# Minibinder variants against a Coriobacteriia plasmid stabilization system protein

The target was a plasmid stabilization system protein from Coriobacteriia.

Target sequence: MTMSYDVSFTEEAIEDLSFLTIYEAQYTFSTERAQARVDELMESISSSLSAFPARIPEKPYGFTDTPRRKFLVGKYAAFYWVDDKTNTVYVERILHSKADFSRIHFGN

Starting binder: MSKKELTEKFVEVIIEAFALVAVNSYKLSGSKRTYNRFANYSKGLKEANDKGERKAMIEVLEDYLKYIERNQGKDSIIYFFIDEVIENLKEML

Here is the predicted structure of the unmutated complex.
Amino acid sequence: MTMSYDVSFTEEAIEDLSFLTIYEAQYTFSTERAQARVDELMESISSSLSAFPARIPEKPYGFTDTPRRKFLVGKYAAFYWVDDKTNTVYVERILHSKADFSRIHFGN
Amino acid sequence: MSKKELTEKFVEVIIEAFALVAVNSYKLSGSKRTYNRFANYSKGLKEANDKGERKAMIEVLEDYLKYIERNQGKDSIIYFFIDEVIENLKEML
């Protein structure tokens, strides 16, 4: 039976989501629809990282003290680490990707 | 839609988004500080907007812009959006 991980969003990640909600509202003119897009983003992150979260390798990033794993989802990147002692994934940042939009998928 | 009309619609949507963010951030994190921050942004911007006090609206949004800068940097897309709204409001003074 495959272990399922809890996915926890840190306070910093929740702050990142607040910026995304307001950013998305410019396109929807509806705060409910903007929040729904952010909720879909959170659900996509949670469902994907709850299984085999270590499949994505760690890399050093300039904004973290230790290496992190980067999960790409749409135009966003979720940066996380895995605590195998508690079977918990900690999502620390969710940032808008500045990657070329013509390349939805990159292998970094 | 004119630039003025679009700017006014953006302000209204931002007021509502601040209120929603306050509630949802508290639900997710339990942070009273974050709740109060966004609730105060919403209230302040709404009061200024209801009175047509554009200088007061700009002051609230500039304070939010400082918060964005500390958290996301000046190169962020949310900074760019809010800065554009501020500049459009300044043109309407």

All structures and binding effects described here were computed predictions, and none was measured in a laboratory.

1. The first variant was Y67N/Q72Y, in the binder's third helix, where both original residues touched target F19 and Q72 hydrogen-bonded to target D16. With these edits, the binder was predicted to bind less tightly, so the start remained the running best. Y72 kept the hydrogen bond and reached target L95 and I104, but N67 only grazed target E15, and the binder shifted position. Uncovering F19 may have been the cost, though neither edit could be blamed alone.

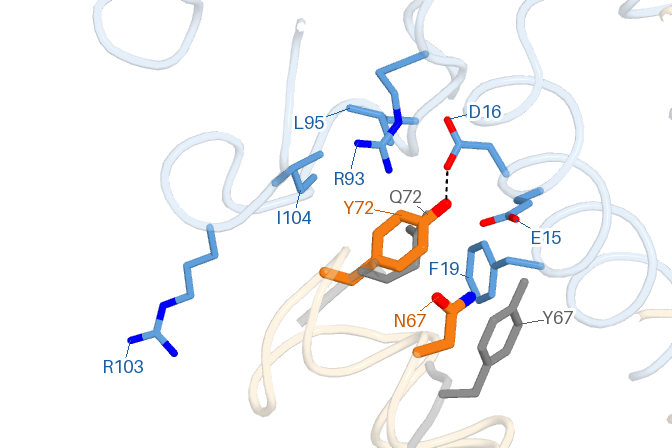
Y67N/Q72Y near target E15, D16, F19 and L95, with old side chains gray, new ones orange and target residues blue. Throughout, dashed lines are the polar contacts of just the one model drawn; the description keeps to bonds found in a majority of the models.

2. V13L lengthened a first-helix valine that lay against target A25 and F29. Predicted binding improved greatly, and this variant became the running best. The leucine met target F29 and S30. Its extra reach probably let it fit more snugly against the aromatic ring in this target loop.

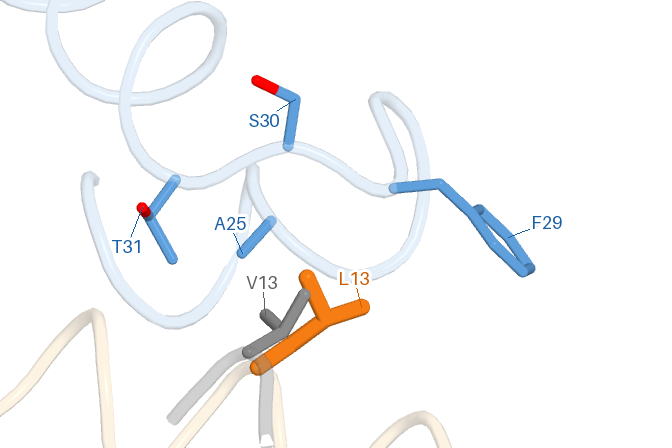
V13L beside target A25, F29, S30 and T31.

3. V21A trimmed another first-helix valine, which touched target S18 and T21. In this variant, the binder's modelled hold was essentially unchanged, and the edit was not kept. Alanine scarcely reached S18, suggesting that the valine's contacts with these small polar residues had contributed little.

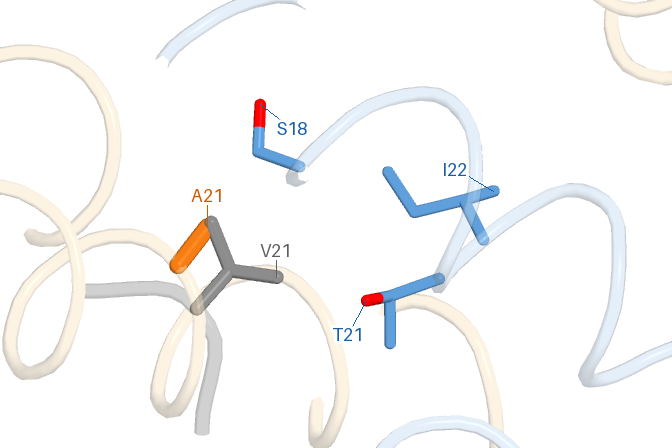
V21A opposite target S18, T21 and I22.

4. Y64F removed the hydroxyl from a third-helix tyrosine resting on target F19 and I22. With Y64F, the binder was predicted to bind more tightly, making V13L/Y64F the running best. Phenylalanine kept both partners, and binder F38 now also touched F19. A wholly nonpolar ring probably suited this hydrophobic patch better, since a hydroxyl is costly to bury without a hydrogen-bond partner.

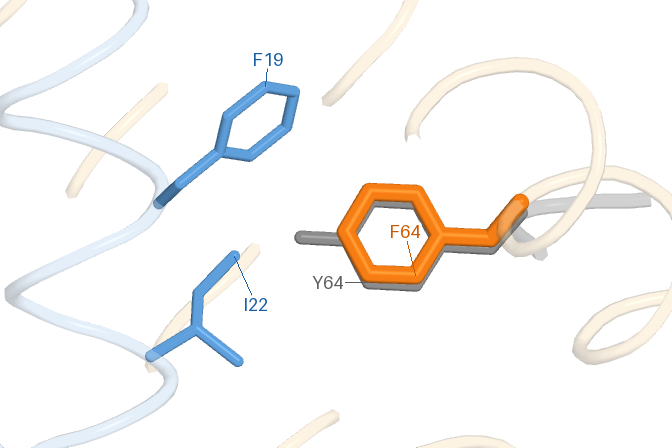
Y64F against target F19 and I22.

5. N71E/I78F altered the third and fourth helices. Binder N71 had touched target F19 and hydrogen-bonded to target E15 and R93, including a backbone bond to R93, while I78 lay against target F19 and I22. Computed binding worsened sharply, and both edits were dropped. E71 lost the asparagine's bonds and put a negative charge beside E15, whereas F78 kept its partners and added target Y23. Charge repulsion and lost bonds seemed the likelier cause, although the edits were not separated.

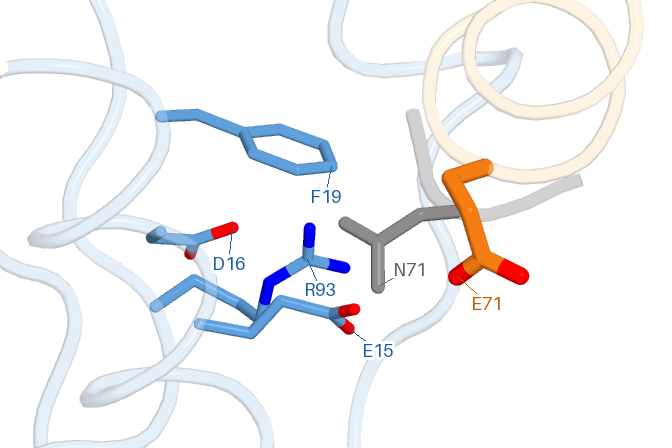
N71E among target E15, D16, F19 and R93.

6. F64W/Q72Y enlarged two third-helix residues. F64 had contacted target F19 and I22, and Q72 had bonded to target D16 while touching F19 and L95. In this variant, the predicted hold was weaker, and the running best stood. Both new rings retained most of those partners, but binder N71 lost its F19 contact and its backbone bond to target R93. Added bulk at either position may have disturbed the fit around F19.

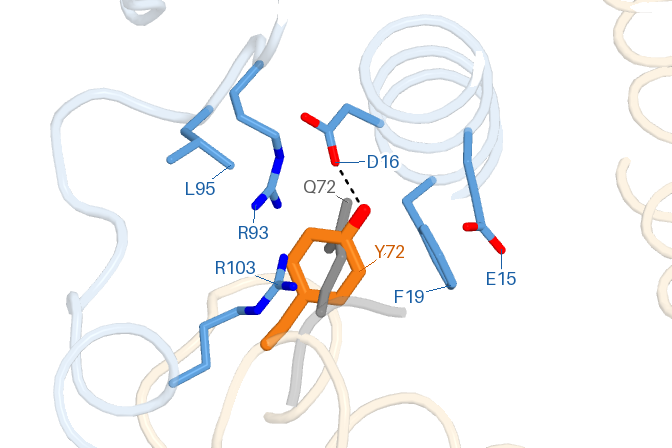
Q72Y near target D16, F19, R93 and L95.

7. L13F put an aromatic ring in place of the binder leucine that now touched target A25 and F29. With L13F, the binder was predicted to bind far less tightly, so leucine stayed. Phenylalanine contacted only F29. The site appeared selective for size and shape, with valine probably too short and phenylalanine too bulky or rigid.

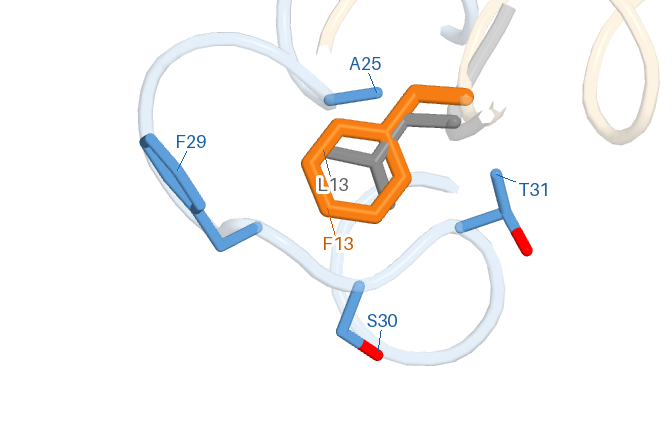
L13F beside target A25, F29, S30 and T31.

8. F10P replaced a first-helix phenylalanine that leaned on target Q26 and F29. Modelled binding worsened, and the edit was discarded. Proline made no lasting target contact, binder L6 lost target F29, and binder L13 lost target A25. Besides removing a broad nonpolar surface, proline probably distorted the helix carrying those neighbours.

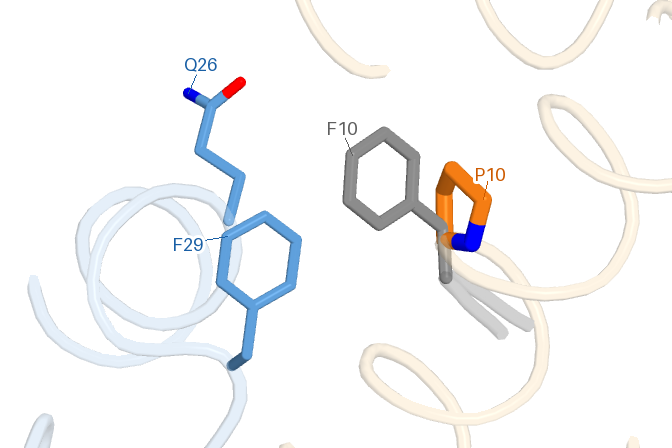
F10P next to target Q26 and F29.

9. R33E/Q72F changed a second-helix arginine that formed a salt bridge with target E11, along with the glutamine bonded to target D16. In this variant, the computed hold was weaker, and neither edit was retained. E33 had no stable partner on the target, while F72 touched target D16, F19 and L95 without the hydrogen bond. Losing either polar interaction with the target's acidic residues could have explained the decline.

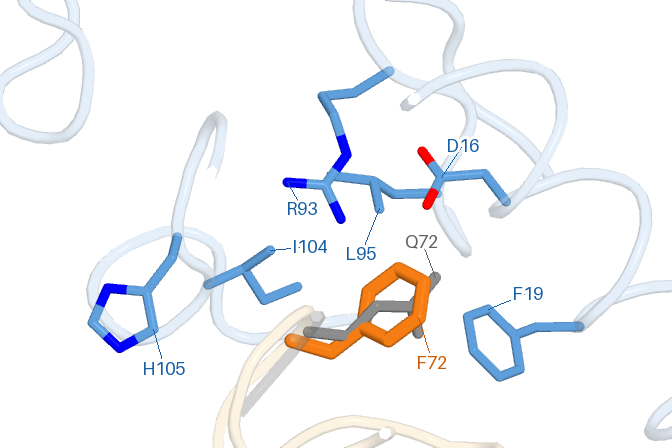
Q72F near target D16, F19, L95 and I104.

10. E16T shortened a first-helix glutamate lying against target T31. With E16T, the binder was expected to bind about as tightly, and the running best stayed as it was. Threonine still touched T31, so the contact apparently did not depend on a negative charge.

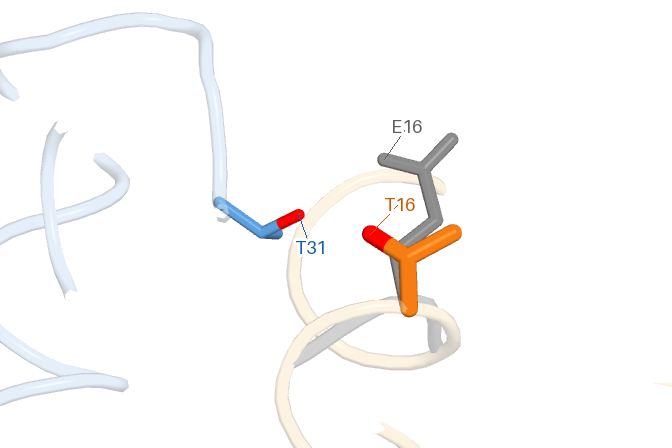
E16T beside target T31.

11. V21Q put a longer, polar side chain where the binder's valine touched target S18 and T21. Predicted binding held roughly level, and valine was retained. Glutamine hydrogen-bonded to target S18 and Q35 and also contacted T21 and I22. The new bonds may only have repaid the cost of stripping water from the amide, leaving no net benefit.

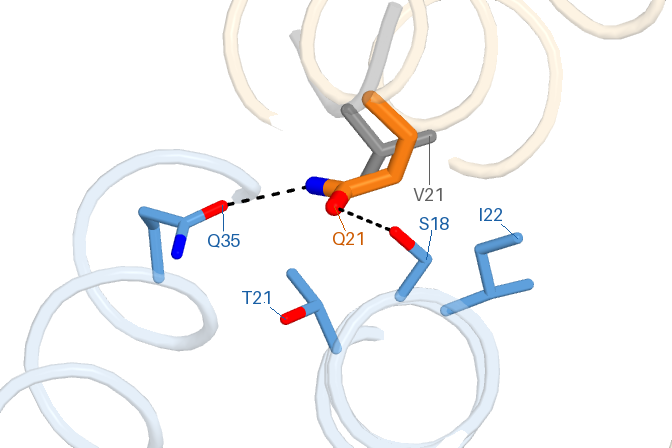
V21Q among target S18, T21, I22 and Q35.

12. E16D shortened the binder glutamate next to target T31 while preserving its charge. In this variant, the modelled hold was about the same, and the edit was set aside. Aspartate maintained the T31 contact, as threonine had, which suggested a tolerant position.

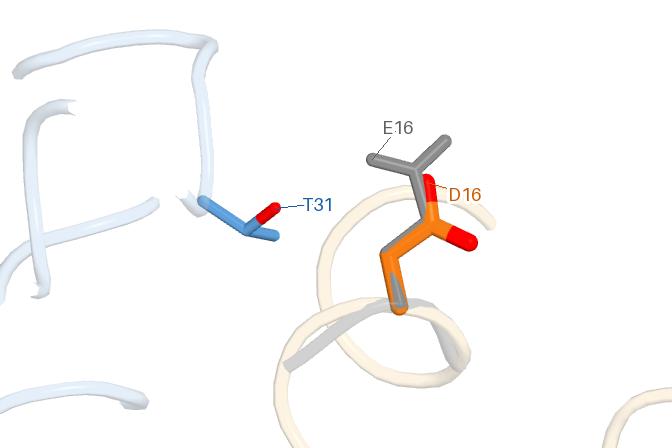
E16D beside target T31.

13. D75Y changed the loop between the binder's third and fourth helices, where aspartate made a backbone hydrogen bond with target K98. With D75Y, the binder was predicted to bind about as tightly, leaving the running best in place. Tyrosine found no consistent target contact, so that bond was probably dispensable.

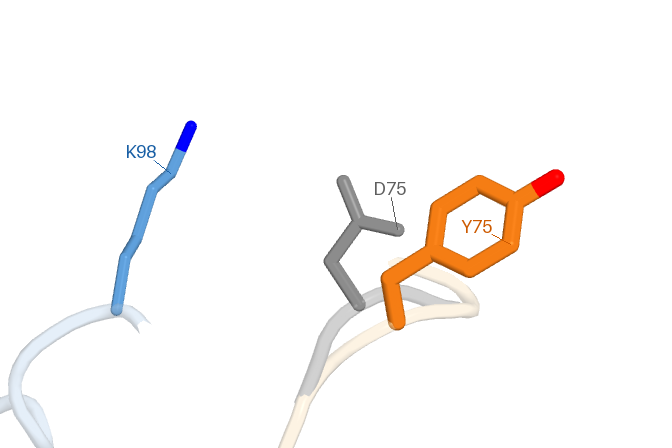
D75Y near target K98.

14. K9V replaced a first-helix lysine that lay along target F29. Computed binding stayed about level, and the edit was not carried forward. Valine also touched F29, presumably supplying the same sort of nonpolar surface as the lysine's hydrocarbon stem.

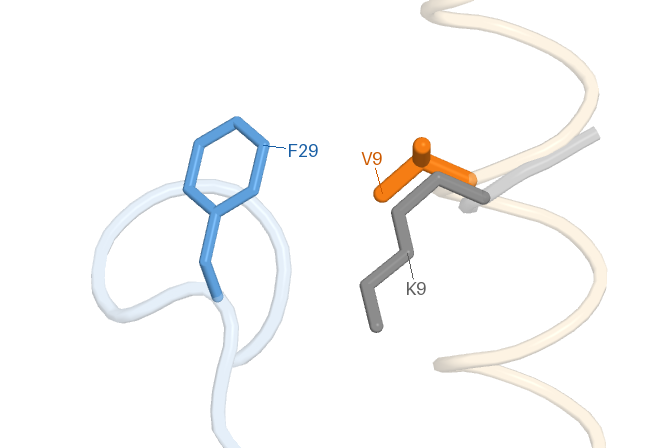
K9V against target F29.

15. S76K replaced a binder loop serine that had no persistent contact with the target. In this variant, the predicted hold was weaker, so serine stayed. Lysine made no persistent contact either. Farther away, several first-helix contacts changed, with binder L20 losing target Q35 and binder L28 losing target M42, but the contacts gave no clear explanation.

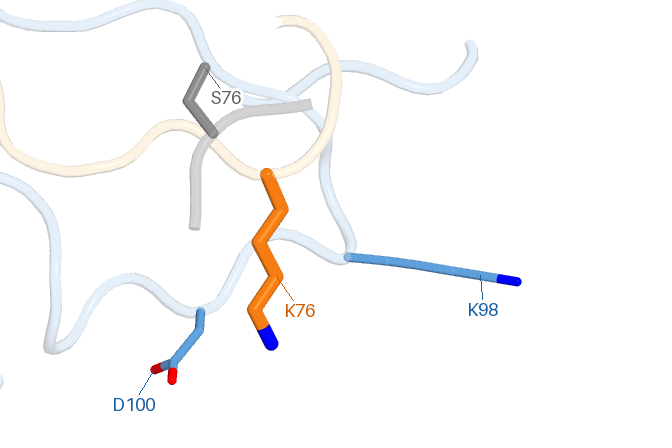
S76K near target K98 and D100.

16. N71S/I77P changed the binder asparagine that engaged target E15, F19 and R93, and an isoleucine at the start of the fourth helix that touched target Y23 and H96. With these edits, the binder was predicted to bind more tightly, and the variant became the running best. S71 kept the E15 bond, the F19 contact and the backbone bond to R93, while P77 retained the isoleucine's partners. Binder Y67 also gained contact with E15. Serine may have left room for that contact, and proline may have steadied the first turn of its helix, but neither edit was tested alone.

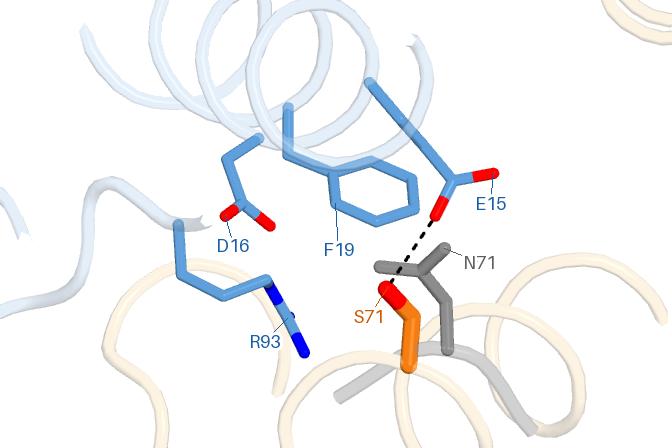
N71S among target E15, D16, F19 and R93.

The best design overall was V13L/Y64F/N71S/I77P, which had a confidently modelled interface and was predicted to bind far better than the start.

Final binder: MSKKELTEKFVELIIEAFALVAVNSYKLSGSKRTYNRFANYSKGLKEANDKGERKAMIEVLEDFLKYIERSQGKDSPIYFFIDEVIENLKEML

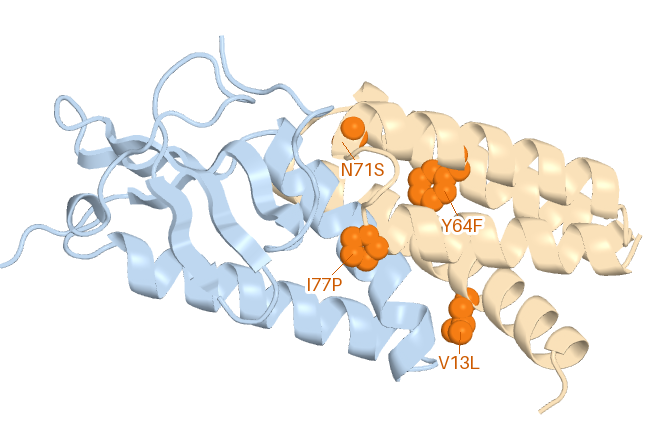
The final complex, with the target pale blue, the binder pale orange and the side chains changed by V13L/Y64F/N71S/I77P as orange spheres.

Taken together, the predictions favored nonpolar cover over two patches of the target. Around target F29, that meant phenylalanine at binder position 10 and, above all, leucine at 13. Around target F19, I22 and Y23, it meant phenylalanine rather than tyrosine at binder position 64, alongside binder Y67, I68 and I78. Facing the target's acidic E15 and D16, the favored designs had neutral hydrogen-bonding residues, best of all S71 and Q72 in combination with P77, and they kept binder R33 opposite target E11.

The predictions disfavored phenylalanine at binder position 13, proline at 10 and lysine at 76. Variants with glutamate at 71 or an aromatic ring at 72 also fared worse, though each carried a second edit. Binder positions 9, 16, 21 and 75 tolerated the substitutions tried, and even added hydrogen bonds at 21 brought no predicted gain.